# Nanobody replacements against a DUF2750 domain-containing protein

The target is a DUF2750 domain-containing protein from Pseudomonadota.

Target sequence: MSNSLSPKEINDVLALDADDRYDYLVAQVVQQKKIWSLHSERGWVMVSTDQEECLPIWPDEAFATPWITEDWSDCKPVAIKLEDWIKRWLPGMQGDGIAIAVFPGNGEDGMVVDPEELRASLVEAMTAG

Starting nanobody, numbered sequentially along the chain: EVQLQASGGGLVQAGGSLRLSCAASGSFLSILIAAWYRQSPGKERELVAKSRYGIKTYADSVKGRFTISNDAAKNTVDLQMNSLKPEDTAVYYCNAVVTIEFSFGEFLISVWGQGTQVTVSS

This is the structural model for those sequences.
């Protein structure tokens, strides 16, 4: 299953600001039942801000793929099922103090949120529909 | 938290040698990738030497003169610089990709050290 995004669609989504990319990601994750991040054979890739380490997430493989360069060249996009994300990932990351960078793009960090904040957004979107 | 501390810079005559050291400290399991970069005024930062999973690569301008090495007992990544030339003058930065263990799993982060100045006089 893949709804391949056209180059124009990709560029239009990447032109959104961080707040709009957050909303886009929440909608896509609820619809597609998956979240994407990057994994090497040695573990999950984290990004740093000046103040915290974050797990980056994307709504589609196409948005994660450009990040596979340089030191991350042996990584690949890996989908996480939404059920597993809510039941296991978010509580685990909350317990470990891992923040989430939602949809980084175009040299910008995405919104950085704690796992419970993202969980609330996802649950709200799942019940509103 | 993981920190890198670069040291060993200084003033040296052309043809001389220096050894830079990058010491990693904090809670981490291992260093997977280690690199030295340099930046001269008005230029972009350039890769000098990298050890990626033990495979070493060098910029053409330093091959045969510079050697990157690891000391796992000291958690250091060193750059031995021989036959130095005035064009090697730059601020040198170390970078490492390390593994960290959280209760949920293993994660990779990239960490940068502060620069150390190398000045080679003619």
């Amino acid at each position: 299953m893949s709804n391949s995004l056209s180059p124009k669609e990709i560029n239009d989504v990447l032109a959104l600001d961080a707040d709009d990319r957050y909303d886009y990601l929440v909608a896509q994750v609820v619809q597609q039942k998956k979240i994407w991040s990057l994994h090497s054979e040695r573990g999950w890739v984290m990004v740093s801000t000046d103040q915290e380490e974050c797990l980056p997430i994307w709504p589609d493989e196409a948005f994660a793929t450009p990040w596979i360069t340089e030191d991350w060249s042996d990584c690949k996009p890996v989908a996480i099922k939404l059920e597993d994300w809510i039941k296991r990932w978010l509580p685990g990351m909350q317990g470990d103090g891992i923040a989430i960078a939602v949809f980084p793009g175009n040299g910008e960090d995405g919104m950085v949120v704690d796992p419970e904040e993202l969980r609330a957004s996802l649950v709200e979107a799942m019940t509103a529909g | 938290e993981v920190q890198l501390q670069a040291s060993g810079g200084g003033l040296v005559q052309a043809g001389g040698s220096l050894r830079l050291s990058c010491a990693a400290s904090g809670s981490f399991l291992s260093i997977l990738i280690a690199a030295w970069y340099r930046q001269s005024p008005g230029k972009e930062r350039e890769l000098v030497a990298k050890s990626r999973y033990g495979i070493k690569t060098y910029a053409d301008s330093v091959k045969g003169r510079f050697t990157i090495s690891n000391d796992a007992a000291k958690n250091t990544v060193d750059l031995q610089m021989n036959s130095l030339k005035p064009e090697d003058t730059a601020v040198y930065y170390c970078n490492a990709v390390v593994t960290i263990e959280f209760s949920f799993g293993e994660f990779l982060i990239s960490v940068w050290g502060q620069g150390t100045q190398v000045t080679v006089s003619s």

All structures and binding outcomes here are computed predictions, not measurements.

## CDR3 and the target surface around W72 and D96

Problem: In the binder's CDR3 loop, V97 rests against target D71 and W72. What does V97Y do?

Solution: The mutant is expected to be a much weaker binder, so the starting design remains the template, the best design so far. Y97 hydrogen-bonds to D71, but binder I33 and L108 lose packing contacts. The large ring probably crowds the site.

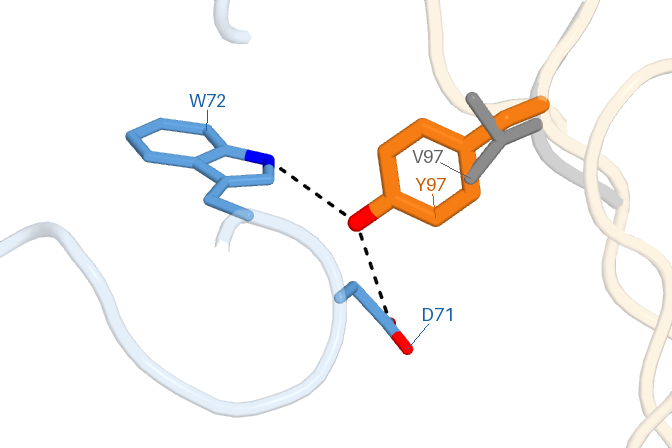
V97Y beside target D71 and W72, with the old side chain gray, the new one orange and target residues blue. Dashes in these pictures mark polar contacts in a single prediction; the discussion ignores those that don't recur across predictions.

Problem: Binder S103 hydrogen-bonds to target D96 through both backbone and side chain. How does S103D fare?

Solution: Predicted binding is about the same, and S103 stays. The backbone bond survives while the new carboxylate sits near the like-charged D96, suggesting that the side-chain bond matters little.

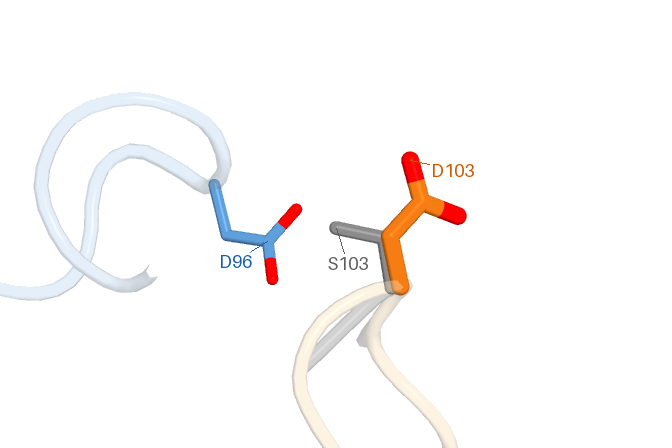
S103D beside target D96.

Problem: Binder L108 touches target R42, G43 and W72, and its backbone pairs with those of W44 and M46. What follows from L108M?

Solution: A stronger binder is expected, and M108 enters the template. It keeps the same partners, while binder Y53 gains packing against target D74. Flexible methionine may fit better, though the contacts do not establish why.

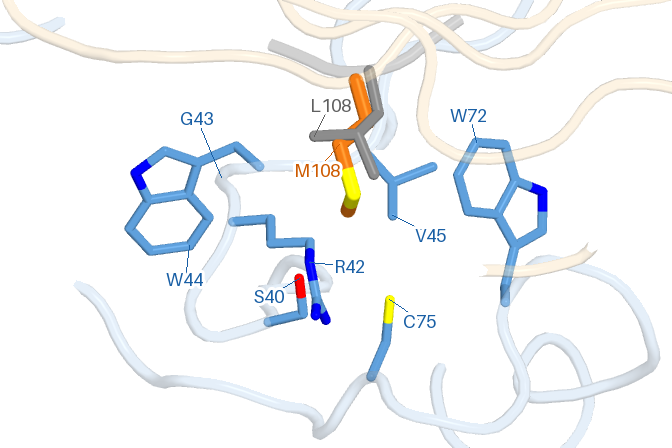
L108M among target R42, G43, W44 and W72.

## CDR3 and the hydrophobic surface around W44 and W89

Problem: Binder F107 lies against target W44 and M46. What happens with F107H?

Solution: This mutant is expected to be a weaker binder, so F107 stays. Histidine reaches both partners, but binder F102 loses contact with M46. A smaller, more polar ring probably suits these hydrophobic neighbors less well.

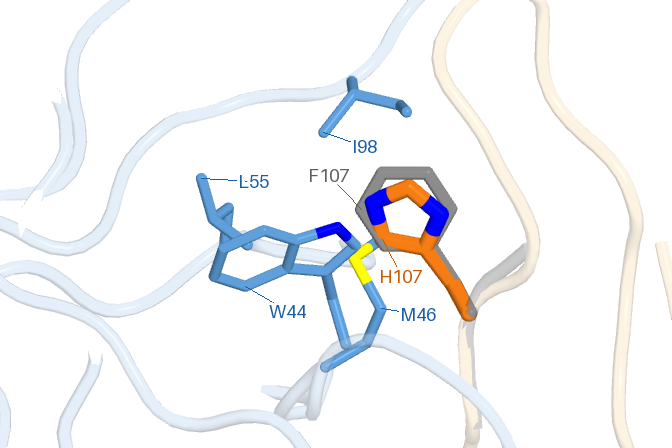
F107H with target W44, M46, L55 and I98.

Problem: Binder F104 contacts target W89, G92, M93 and I98. How does F104L compare?

Solution: The prediction is a stronger binder, and the template takes L104. Leucine keeps W89 and G92, leaves M93 and I98, and picks up target R88. A compact aliphatic side chain may settle here more easily than an aromatic ring.

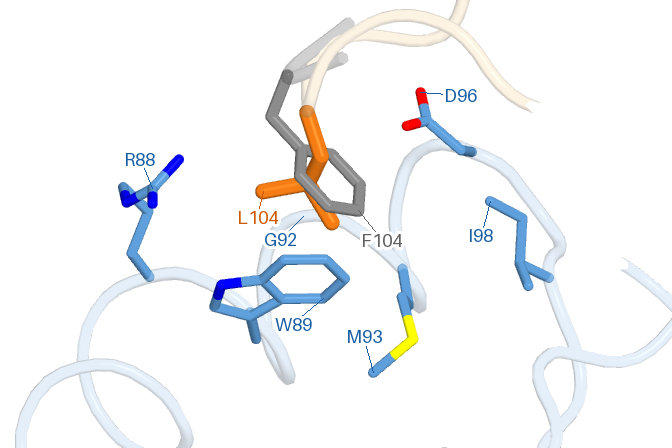
F104L with target R88, W89, G92, M93 and I98.

Problem: Binder L104 now sits against target R88, W89 and G92. What does L104V change?

Solution: Expected binding is similar, so L104 is retained. Valine touches target W89, G92 and M93 and makes a backbone hydrogen bond to R88. Either branched side chain seems adequate.

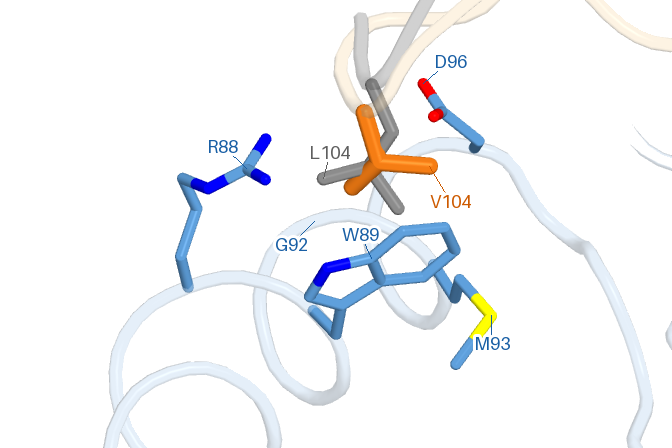
L104V near target R88, W89, G92 and M93.

## CDR3 facing M46 and D71

Problem: Binder N95 grazes target D71, while F102 covers target M46, D96 and I98. What comes of N95S/F102W?

Solution: The pair is expected to give a weaker binder and is dropped. W102 adds target E53 to its partners, S95 makes no lasting contact, and binder V97 loses D71. Either the larger ring or altered support at the loop's base could be responsible.

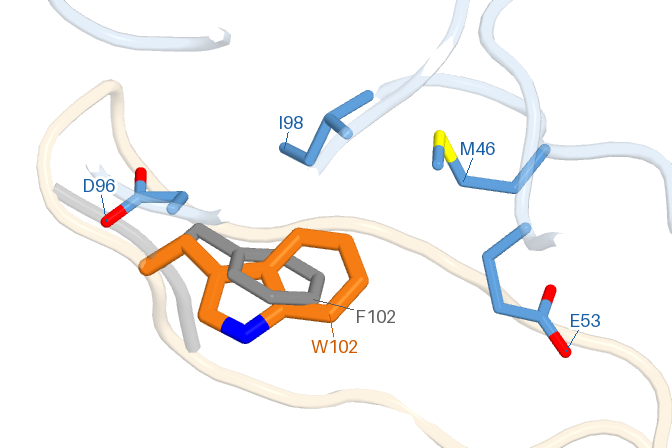
F102W with target M46, E53, D96 and I98.

Problem: Binder V97 still meets target D71 and W72. What is the effect of V97S?

Solution: A much weaker binder is predicted, and V97 stays. Serine holds neither partner, binder R52 loses packing and a hydrogen bond at D71, and M108 leaves target R42. Together with V97Y, this suggests a snug site for a small hydrophobic residue.

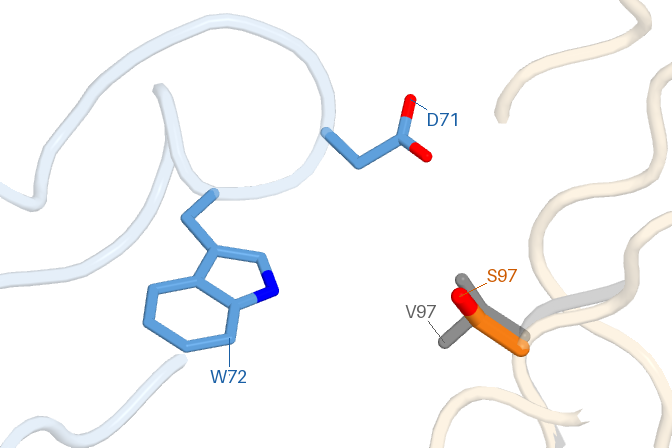
V97S beside target D71 and W72.

Problem: Binder T99 brushes target R42, and F102 contacts target M46, D96 and I98. How does T99W/F102H fare?

Solution: It is expected to be a much weaker binder, leaving the template unchanged. W99 lies against R42 and hydrogen-bonds to its backbone, H102 bonds to target E53 but loses M46, and binder S110 gains backbone bonds to target M46 and S48. Lost hydrophobic packing or a shifted loop may outweigh the new bonds, but neither replacement can be singled out.

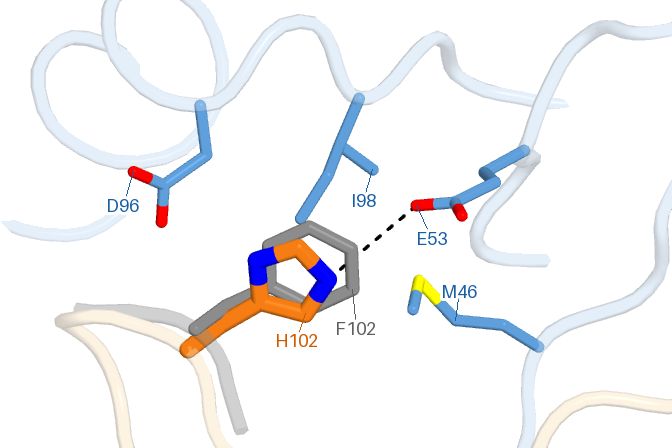
F102H with target M46, E53, D96 and I98.

Problem: Binder I100 has no persistent target contact, and E106 pairs backbones with target W44. What does I100L/E106L do?

Solution: This mutant is expected to be a stronger binder, and both replacements are carried forward. L100 lightly touches target M46 and E53, L106 keeps the backbone bond, and binder I109 gains contact with M46. Better packing or one less negative charge facing an acidic target could help, though their shares are unknown.

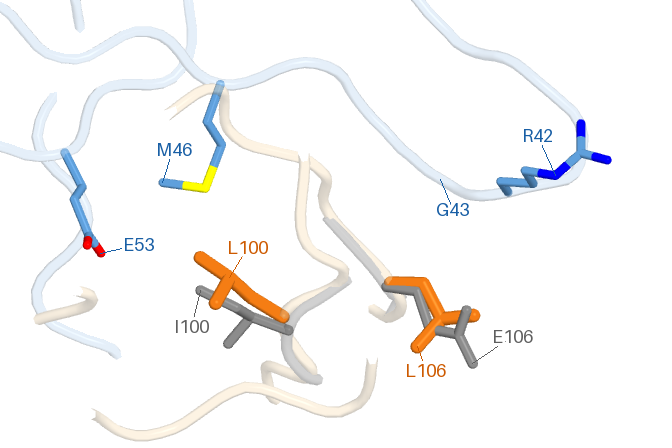
I100L/E106L near target R42, G43, M46 and E53.

## CDR2, the acidic target loop and CDR3 packing

Problem: In CDR2, binder R52 forms salt bridges with target D71 and D74, and hydrogen bonds with S73 and the backbones of E70 and D71. What happens with R52K?

Solution: Predicted binding hardly changes, and R52 stays. Lysine keeps only the S73 bond, so the contacts do not explain the result. A positive charge near this acidic loop may be enough.

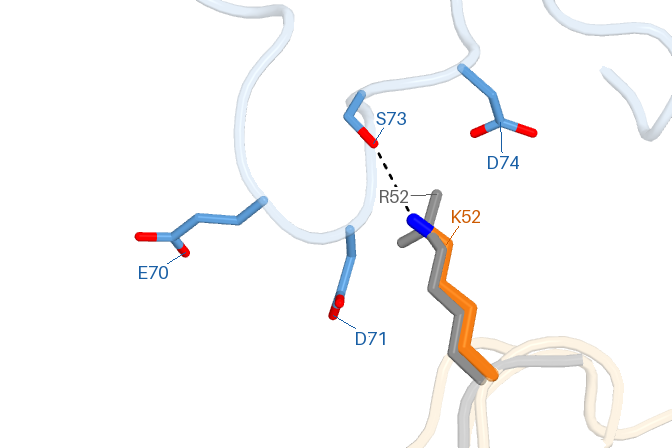
R52K with target E70, D71, S73 and D74.

Problem: Binder R52 engages that same loop, while L106 bonds to the backbone of target W44. How does R52L/L106I compare?

Solution: A weaker binder is expected, and neither replacement is kept. L52 loses touch with the target and binder Y53 stops packing against D74, while I106 preserves the backbone bond. Losing the positive charge is a plausible cause, although I106 may contribute.

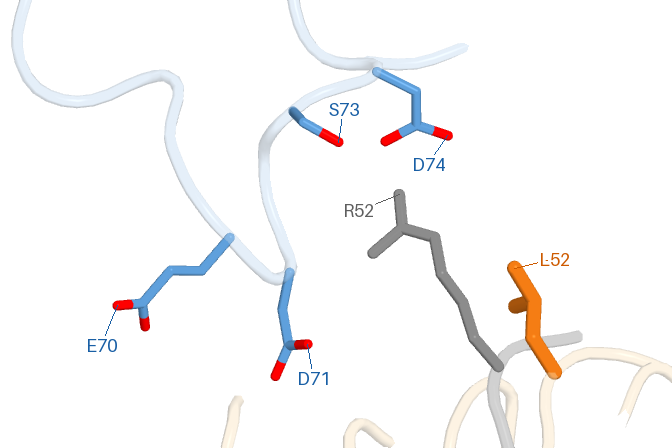
R52L with target E70, D71, S73 and D74.

Problem: Binder Y53 leans on target R42 and D74 and hydrogen-bonds to D74, while L104 meets target R88, W89 and G92. What follows from Y53A/L104P?

Solution: The template stands, as this mutant is expected to be a weaker binder. A53 no longer reaches the target, and binder R52 loses its D71 salt bridge. P104 touches target W89 and M93, with a backbone bond to R88. Removing the tyrosine, stiffening CDR3 or both could explain the loss.

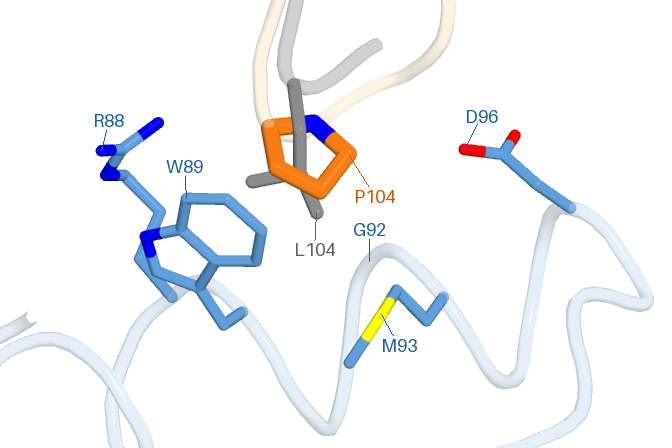
L104P near target R88, W89, G92 and M93.

Problem: Binder F102 rests on target M46, D96 and I98. What does F102Y do?

Solution: A comparable binder is predicted, so F102 remains. Tyrosine keeps all three partners and hydrogen-bonds to target E53. That bond may only repay the cost of taking the polar groups out of water.

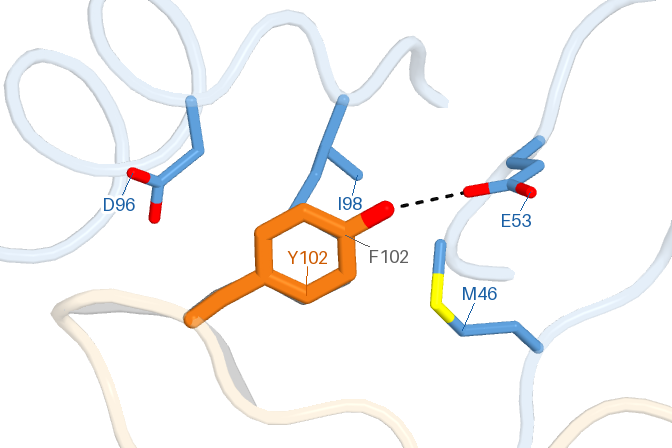
F102Y with target M46, E53, D96 and I98.

Problem: Binder Y53 contacts target R42 and D74, and the side chain of M108 meets target R42, G43 and W72. How does Y53D/M108Y fare?

Solution: It is expected to be a weaker binder and is set aside. D53 forms a salt bridge with R42, and Y108 spreads onto target S40, W44 and V45. However, binder R52 loses its bonds to the E70 and D71 backbones and sits near the positive R42. This disturbance may outweigh the gains, and either replacement could cause it.

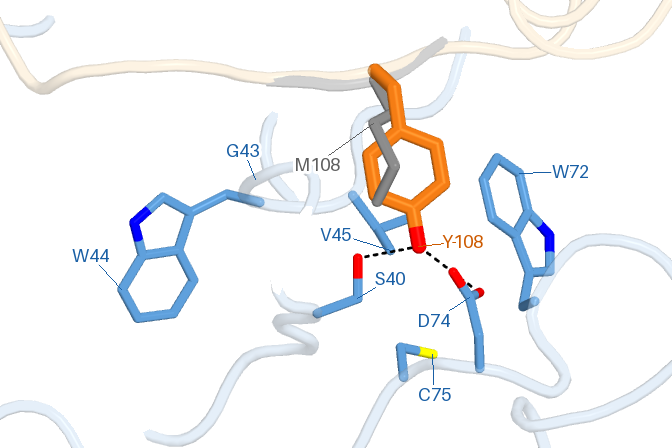
M108Y among target S40, G43, W44, V45 and W72.

Problem: Binder L100 makes only glancing contact with target M46 and E53. What is the effect of L100T?

Solution: The prediction is a weaker binder, so L100 stays. Threonine has no stable target contact, and binder R52 loses its salt bridge to target D71. Leucine may help shape CDR3 more than its light contacts suggest.

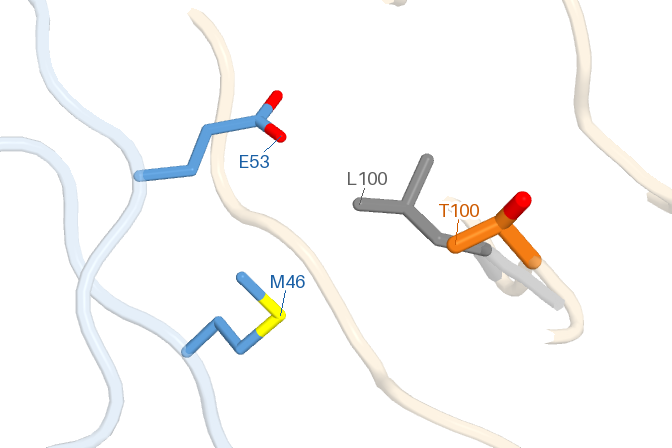
L100T near target M46 and E53.

## The whole interface

The best design carries I100L/F104L/E106L/L108M and is expected to be a much stronger binder than the starting nanobody, with a confidently modelled interface.

Final sequence: EVQLQASGGGLVQAGGSLRLSCAASGSFLSILIAAWYRQSPGKERELVAKSRYGIKTYADSVKGRFTISNDAAKNTVDLQMNSLKPEDTAVYYCNAVVTLEFSLGLFMISVWGQGTQVTVSS

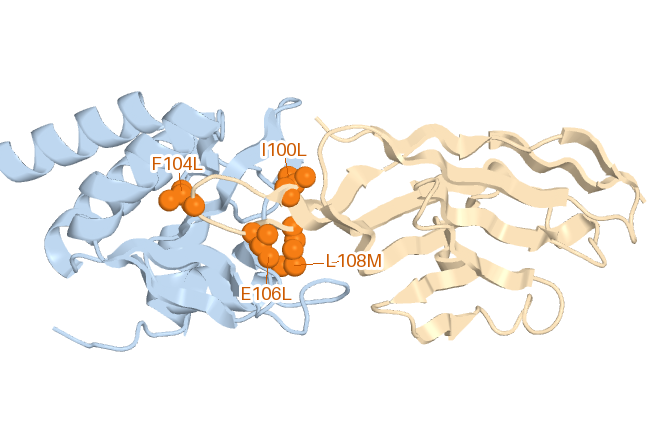
The final complex, with the target pale blue, the binder pale orange and the side chains changed by I100L/F104L/E106L/L108M as orange spheres.

The predictions favor a hydrophobic CDR3 whose backbone pairs with target W44 and M46 through binder positions 106 and 108. They favor methionine at 108 beside target W72, valine at 97, phenylalanine at 107, phenylalanine or tyrosine at 102, and leucine or valine at 104 against target W89. Leucines at 100 and 106 are favored as a pair. In CDR2, arginine or lysine at 52 suits the acidic target loop, and Y53 appears worth keeping, though it is only replaced in double mutants.

The predictions disfavor tyrosine or serine at 97, histidine at 107 and threonine at 100. Evidence against an uncharged 52, tryptophan or histidine at 102, proline at 104 and tyrosine at 108 is less certain because each comes with another replacement. Extra hydrogen bonds alone bring no predicted gain, so the fit of the hydrophobic side chains appears to come first.